Engineer: The target is a GYD domain-containing protein from Chloroflexota: MMATYLVLVKMTGGGAGVDSEPMKDAIAGGAPKSRKLIEQHGGKLIEIYLTMGQFDGAAIVEFPDDLSCTQAMLAWSEFGVHTETLRAYPEEEWGAIAAGI

The starting nanobody, numbered sequentially, is: QVQLQESGGGLVQPGGSLRLSCAASGRTLSRYAASWFRQAPGKEREFVAVAGFLSDFTFYADSVQGRFTVSRDDAKNTVYLQMNSLKPEDTAVYYCAIGNLRWGNPKVKYWGQGTQVTVSA

A model of the two together, with the target as the first chain:
Amino acid sequence: MMATYLVLVKMTGGGAGVDSEPMKDAIAGGAPKSRKLIEQHGGKLIEIYLTMGQFDGAAIVEFPDDLSCTQAMLAWSEFGVHTETLRAYPEEEWGAIAAGI
Amino acid sequence: QVQLQESGGGLVQPGGSLRLSCAASGRTLSRYAASWFRQAPGKEREFVAVAGFLSDFTFYADSVQGRFTVSRDDAKNTVYLQMNSLKPEDTAVYYCAIGNLRWGNPKVKYWGQGTQVTVSA
């Protein structure tokens, strides 16, 4: 059974992307590589987004456990990103959570 | 300062195999992503494969997926490209490169000299 995570992504390397590399080209190849990396760690990339604001991306992922998710997120940092990962519960799981309060 | 030296290129028949090596000197490869690029006559240099340094991450261009395998031996400061089921369209100068990743894309810091691979009947 897979657990769901919401991952908020921020590019590292300073406050601007002022190193002048075109963001379009950098992003265009990134989703397939991120999917591959997540799959190599036993996960599944459900959705990935470019975001505007304090984060540069967001992803919905599934992993079989917290260890595999942690390993994948640490490996993902090699891509020049920093992540904040939230264990998330899709709406279909909310009934079980409510029953145990 | 880093020097990268490719070896293992040559002439091979279609369907054949070659193994390229890239030896680094001056600095260890252990903190860099390692990648292979190639340039065919009259074409721009194109990405072939990348191996991450932190994890076992690898990624391949669609044109070589399933036929080529990139690997690294950090203890020997060497990166490899195993090329199987070679086709005439794989003919190119192959370049080793190291650098960092940005969204998983290589940002090359140091290039090798290149080694010629020719696939011809």

Analyst: Every structure and outcome here is computed, and none is measured.

Engineer: The first trial combines Ser55Gln in the binder's CDR2 with Leu101Asp and Arg102Leu in CDR3. Ser55 grazes target His41, Ala75 and Glu78, Leu101 rests on Glu78 and Phe79, and Arg102 meets Met11.

Analyst: It scores far below the starting design, with no reliable placement. Aspartate may be repelled by Glu78, but no mutation is isolated.

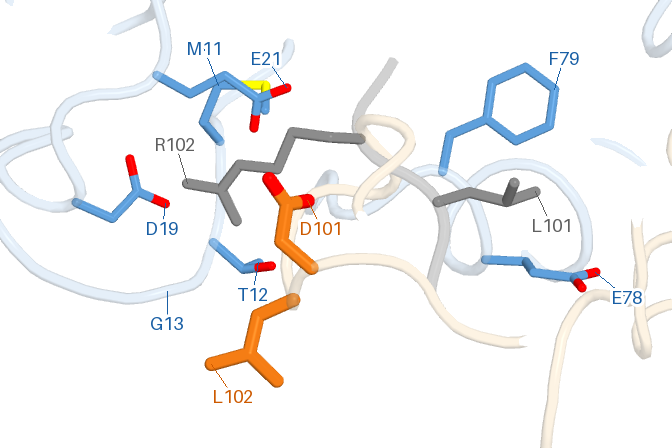
Arg102Leu and Leu101Asp overlaid on the earlier pose near Met11, Glu78 and Phe79, with old side chains gray, new ones orange and target residues blue. Here and below, any dashes link polar atoms that lie close in one sampled model; the text counts only contacts that most of the models share.

Engineer: What about Gly52Gln? This CDR2 glycine only brushes target Glu78.

Analyst: That is expected to reduce affinity sharply, and the complex becomes uncertain. Perhaps there is no room for a side chain.

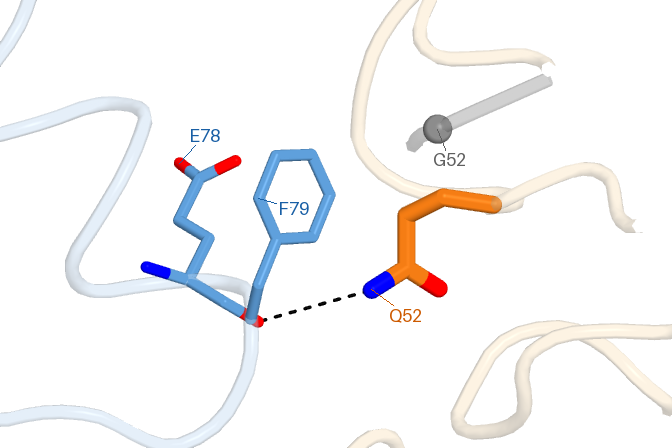
Gly52Gln beside target Glu78 and Phe79.

Engineer: Next is Asn105Ser in CDR3. The asparagine hydrogen-bonds to target Lys33 and the Ala26 backbone.

Analyst: It scores far above the start and becomes the incumbent. Ser105 hydrogen-bonds to Glu21 and touches Ala26, while binder Arg102 leaves Met11 for Asp19 and the Glu21 backbone. The smaller side chain probably lets CDR3 settle against this acidic target loop.

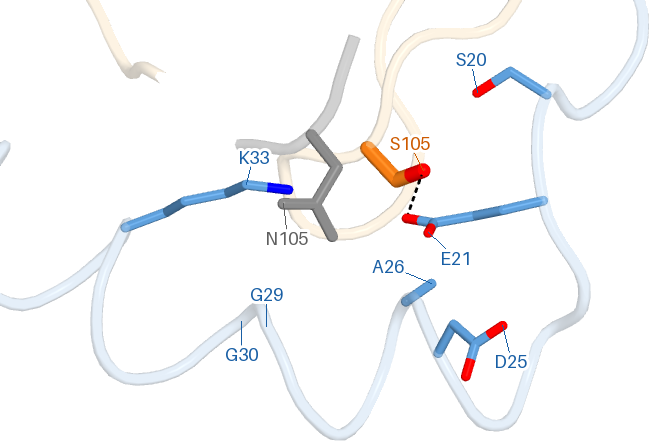
Asn105Ser among target Glu21, Ala26 and Lys33.

Engineer: Now Phe53Arg, Phe59Trp and Trp103Phe together. In CDR2, Phe53 lies against target Glu78, bonding through its backbone, and Phe59 covers Pro32 and Lys33. In CDR3, Trp103 fills a hydrophobic pocket including Val9, Met11, Ile27 and Trp76.

Analyst: The set is expected to enhance affinity and is carried forward. Arg53 keeps the backbone bond, and Trp59 adds Lys36. Phe103 sits among Met11, Met23, Ala26 and Ile27, retaining the tryptophan's backbone bond to Phe79. This trial alone cannot divide the credit.

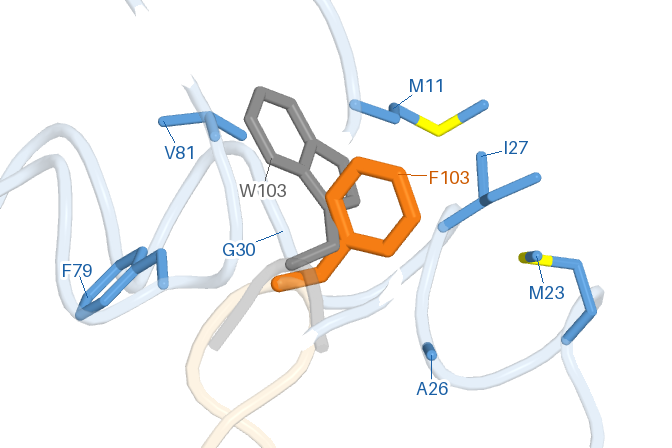
Trp103Phe among target Met11, Met23, Ala26, Ile27 and Phe79.

Engineer: Suppose Trp59Phe reverses just one of those. Trp59 spans target Pro32, Lys33 and Lys36.

Analyst: The variant scores below the incumbent. Phenylalanine loses Lys36, suggesting that the broader ring better covers the lysines' hydrocarbon stems. Trp59 stays.

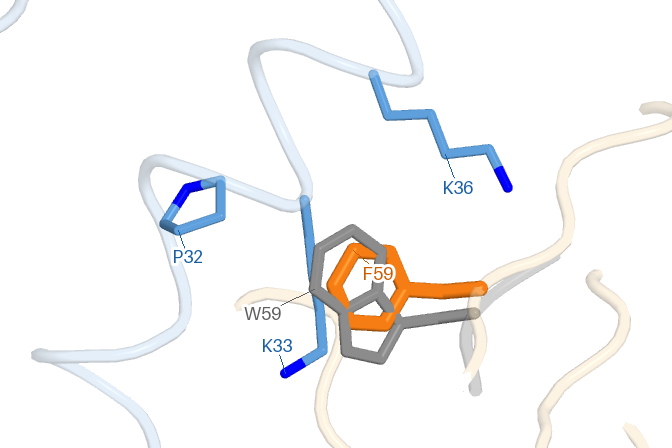
Trp59Phe against target Pro32, Lys33 and Lys36.

Engineer: And Phe57Leu? This CDR2 ring contacts target Lys33, Leu37 and Phe79.

Analyst: Leucine is expected to reduce affinity. It touches Lys36 and Phe79 but gives up Lys33 and Leu37, so it likely covers this helix less well.

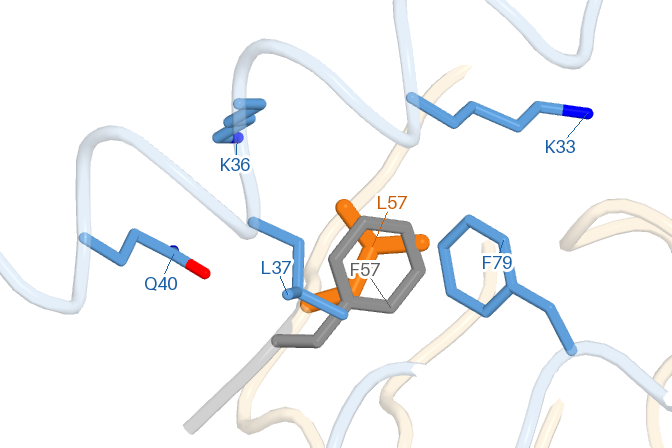
Phe57Leu near target Lys33, Lys36, Leu37 and Phe79.

Engineer: Take Ser55Tyr alone. The serine skims target His41, Ala75 and Glu78.

Analyst: It scores far below the incumbent, without a dependable pose. A lightly touching residue may still occupy a space too tight for a ring.

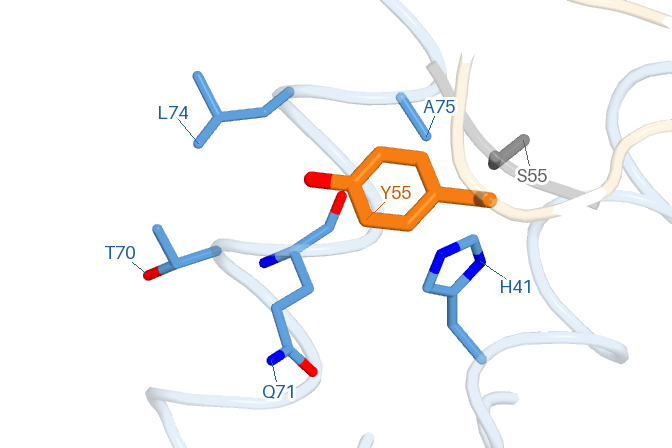
Ser55Tyr overlaid on the earlier pose near target His41, Leu74 and Ala75.

Engineer: What of Pro106Ser in CDR3? The proline's backbone hydrogen-bonds to target Ser20.

Analyst: Predicted affinity drops steeply, and placement is uncertain. Serine could offer the same backbone bonds, so proline's rigidity may be what matters.

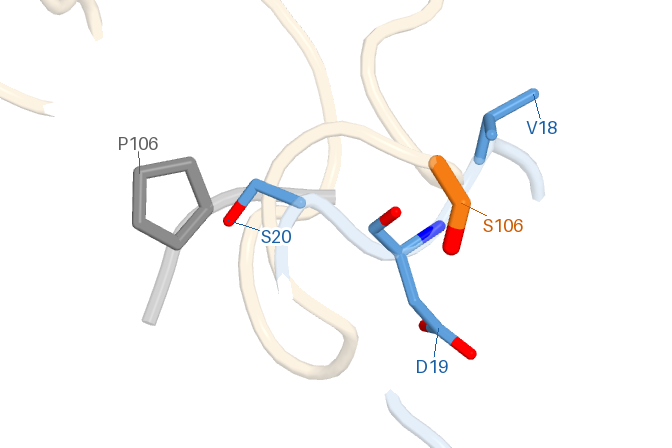
Pro106Ser overlaid on the earlier pose beside target Val18, Asp19 and Ser20.

Engineer: Next come Asp56Glu, Asn100Thr and Pro106Asn. The backbone of CDR2's Asp56 bonds to target Gln40, CDR3's Asn100 to the Gly14 and Ala16 backbones, and Pro106 to Ser20.

Analyst: Together they score far below the incumbent and yield no trustworthy complex. Losing proline might suffice, leaving the other two unjudged.

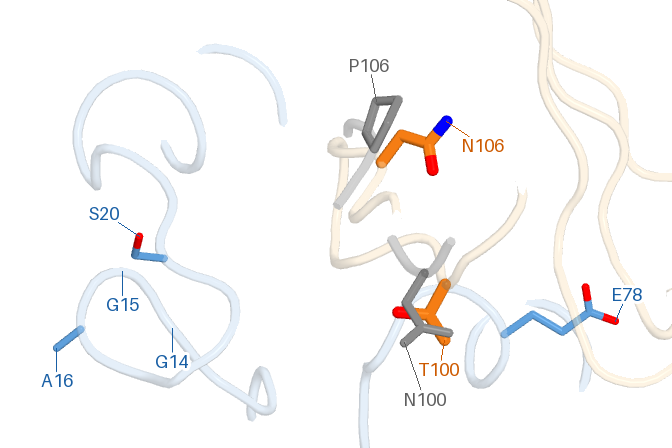
Pro106Asn and Asn100Thr near target Gly14, Ala16 and Ser20.

Engineer: How does Lys107Tyr fare? This CDR3 lysine lies along the target's glycine-rich loop, bonding to the Gly13 backbone and forming a salt bridge with Asp19.

Analyst: It is expected to reduce affinity greatly. Tyrosine lines the loop and bonds to the Gly15 and Gly17 backbones, but the salt bridge goes, and binder Arg102 also loses some contact with Asp19. The new contacts apparently cannot replace the charge pairing.

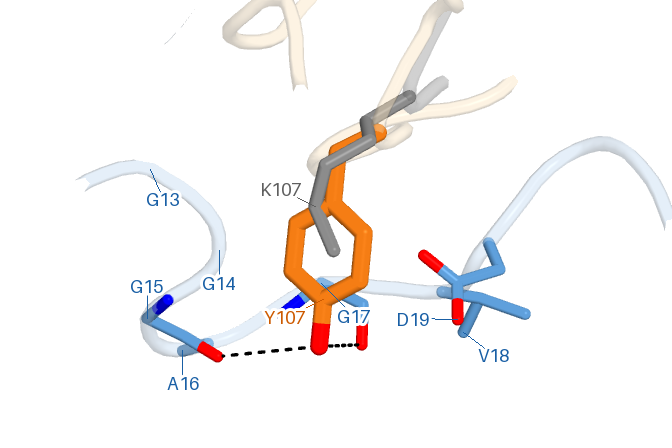
Lys107Tyr along the target loop from Gly13 to Asp19.

Engineer: Then Pro106Glu, again at the proline bonded to target Ser20?

Analyst: It scores far below the incumbent, with no credible docking. Nearby Asp19 and Glu21 could repel glutamate, but neutral serine also fares badly, so lost rigidity is the likelier shared cause.

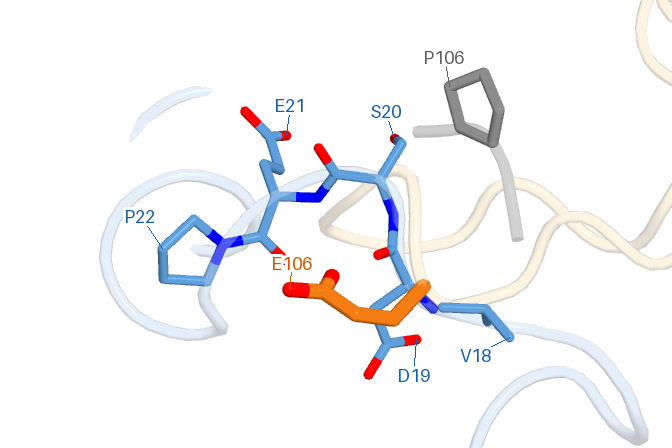
Pro106Glu overlaid on the earlier pose near target Asp19, Ser20 and Glu21.

Engineer: Consider Arg53Asp, Leu101Phe and Arg102Tyr. Arg53's backbone bonds to target Glu78, and Leu101 touches Glu78 and Phe79. Arg102 pairs with Asp19, touches Met23 and bonds to the Glu21 backbone.

Analyst: The combination is expected to reduce affinity severely, and its pose is unresolved. Removing positive charges and adding an acid plausibly suits this acidic surface poorly, though added bulk could also contribute.

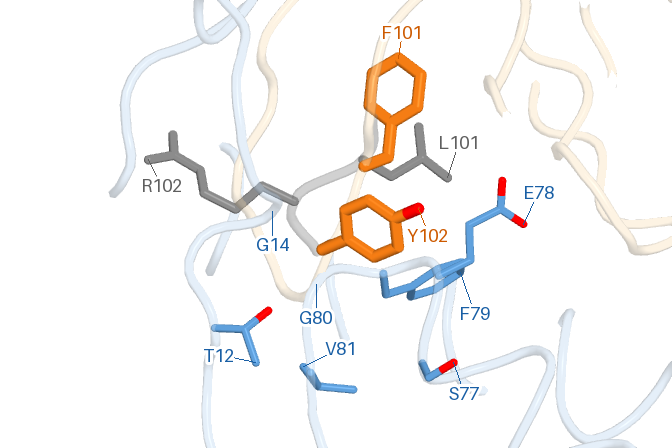
Arg102Tyr and Leu101Phe overlaid on the earlier pose near target Gly14, Glu78 and Phe79.

Engineer: What about Phe57Trp? The phenylalanine still meets target Lys33, Leu37 and Phe79.

Analyst: This scores above the incumbent and replaces it. Tryptophan keeps those contacts, adds Lys36 and Gln40, and hydrogen-bonds to the Lys33 backbone. Binder Leu54 also gains Ala75. The ranking of leucine, phenylalanine and tryptophan suggests that this patch rewards a broad ring, with the indole NH a further asset.

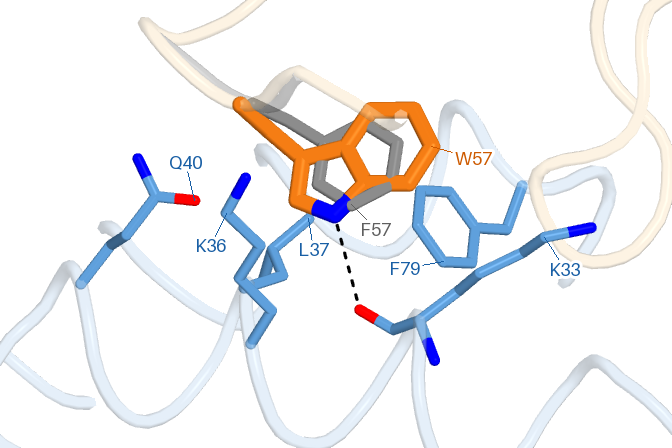
Phe57Trp among target Lys33, Lys36, Leu37, Gln40 and Phe79.

Engineer: Now Lys107Pro, at the lysine that engages target Gly13 and Asp19.

Analyst: A large loss of affinity is predicted, with no settled pose. Like tyrosine, proline cannot form the salt bridge, and it may also distort CDR3.

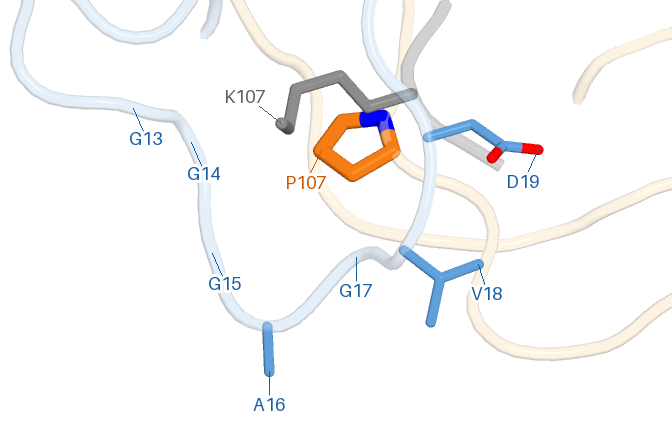
Lys107Pro beside the target loop from Gly13 to Asp19.

Engineer: Next are Arg53Ser, Phe103Tyr and Ser105Ile. Arg53 contacts target Glu78, Phe103 occupies the Met11 pocket, and Ser105 hydrogen-bonds to Ser20 and Glu21.

Analyst: They score far below the incumbent and cannot be placed reliably. Putting a hydroxyl in a greasy pocket or removing one from a polar site could each be costly, but the effects are inseparable.

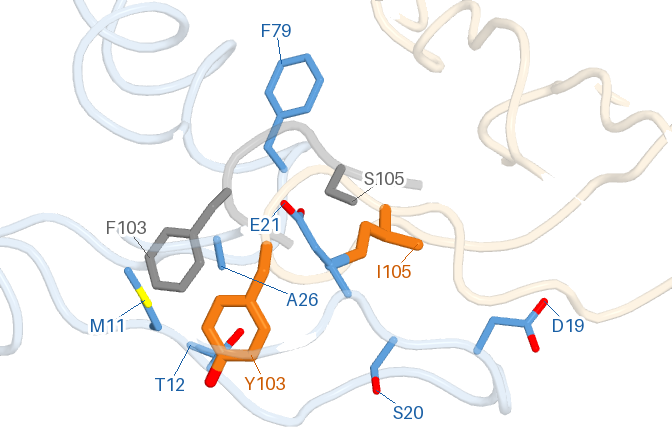
Phe103Tyr and Ser105Ile near target Met11, Ser20, Glu21 and Phe79.

Engineer: And Val108Thr? This CDR3 valine bonds backbone to backbone with target Val18.

Analyst: It scores about level, so the incumbent stays. Threonine keeps that bond, probably because it has a similar shape and the contact uses only main-chain atoms.

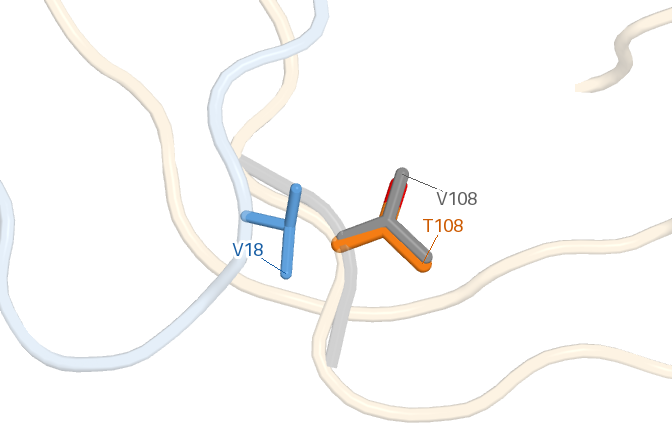
Val108Thr beside target Val18.

Engineer: What does Asp56Trp do? The aspartate's backbone bonds to target Gln40.

Analyst: It is expected to reduce affinity substantially, leaving the pose in doubt. A backbone contact doesn't explain that, though bulk may disturb the CDR2 turn.

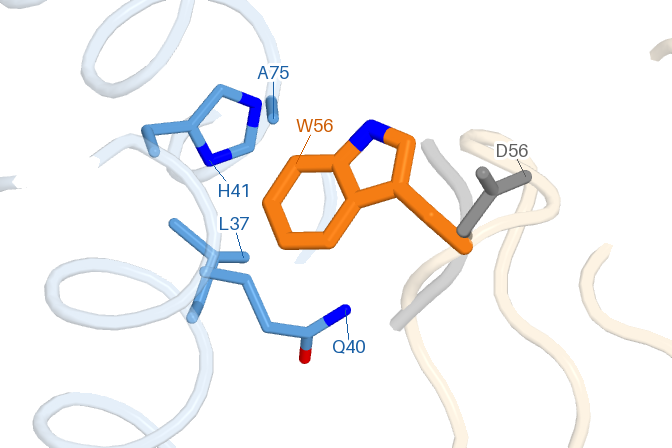
Asp56Trp overlaid on the earlier pose near target Leu37, Gln40 and His41.

Engineer: Take Trp57Phe, Trp59Phe and Ser105Asn together. The tryptophans cover the target helix around Lys33 and Lys36, and Ser105 bonds to Ser20 and Glu21.

Analyst: Restoring these starting residues scores far below the incumbent, with no convincing complex. That fits the earlier single mutations, which favor tryptophan, tryptophan and serine.

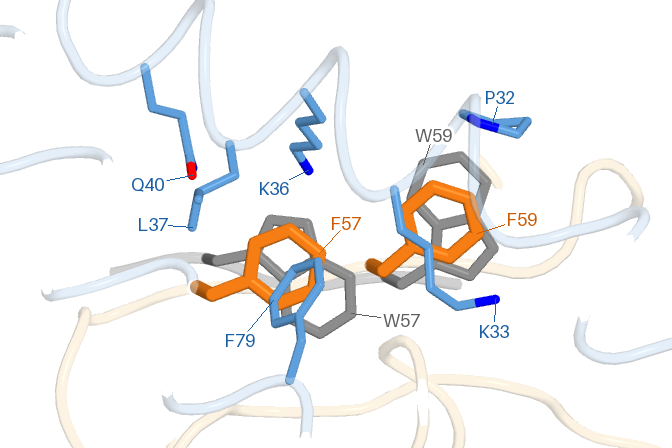
Trp57Phe and Trp59Phe near target Pro32, Lys33, Lys36 and Leu37.

Engineer: And Trp57Phe and Trp59Phe with Ser105Phe, changing those same helix and loop contacts?

Analyst: Again, predicted affinity falls sharply and the pose is uncertain. The smaller rings likely cover less helix, and phenylalanine cannot make serine's hydrogen bonds, though its own cost is unknown.

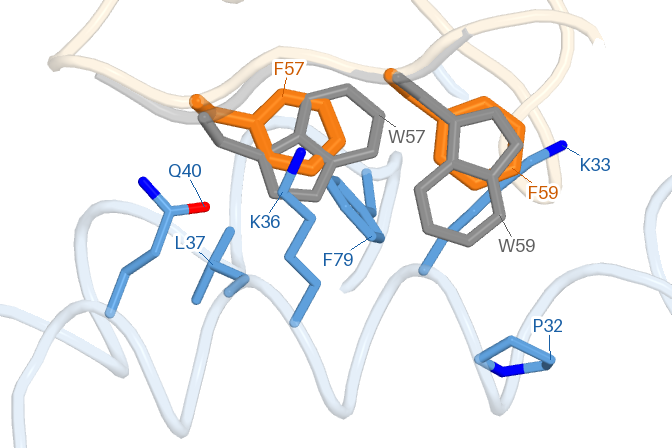
Trp57Phe and Trp59Phe overlaid on the earlier pose near target Pro32, Lys33, Lys36 and Leu37.

Engineer: Which design comes out best overall?

Analyst: The one carrying Phe53Arg, Phe57Trp, Phe59Trp, Trp103Phe and Asn105Ser. It scores far above the start and has a confidently predicted interface: QVQLQESGGGLVQPGGSLRLSCAASGRTLSRYAASWFRQAPGKEREFVAVAGRLSDWTWYADSVQGRFTVSRDDAKNTVYLQMNSLKPEDTAVYYCAIGNLRFGSPKVKYWGQGTQVTVSA

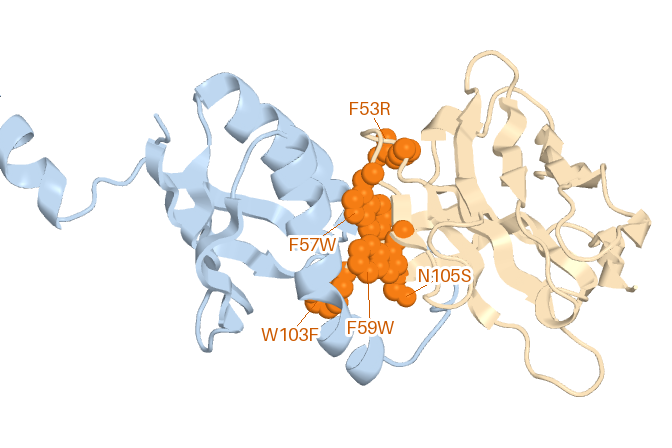
The final complex, with the target pale blue, the binder pale orange and side chains that differ from the start as orange spheres.

Engineer: So what does this target want from a binder?

Analyst: In CDR2, the predictions favor tryptophans at 57 and 59, covering the target helix from Pro32 to Gln40. In CDR3, they favor a small polar serine at 105 for target Ser20 and Glu21, a rigid proline at 106, and a positive lysine at 107 for Asp19.

Binder Arg102 also pairs with Asp19, Phe103 fills the Met11 pocket, and Arg53 and Leu101 lie against Glu78, though none of these is varied alone. Position 108 bonds through its backbone and tolerates threonine.

The predictions argue against bulkier side chains at binder positions 52, 55 and 56, smaller ones at 57 and 59, and replacing Pro106 or Lys107, even when the substitute makes new contacts.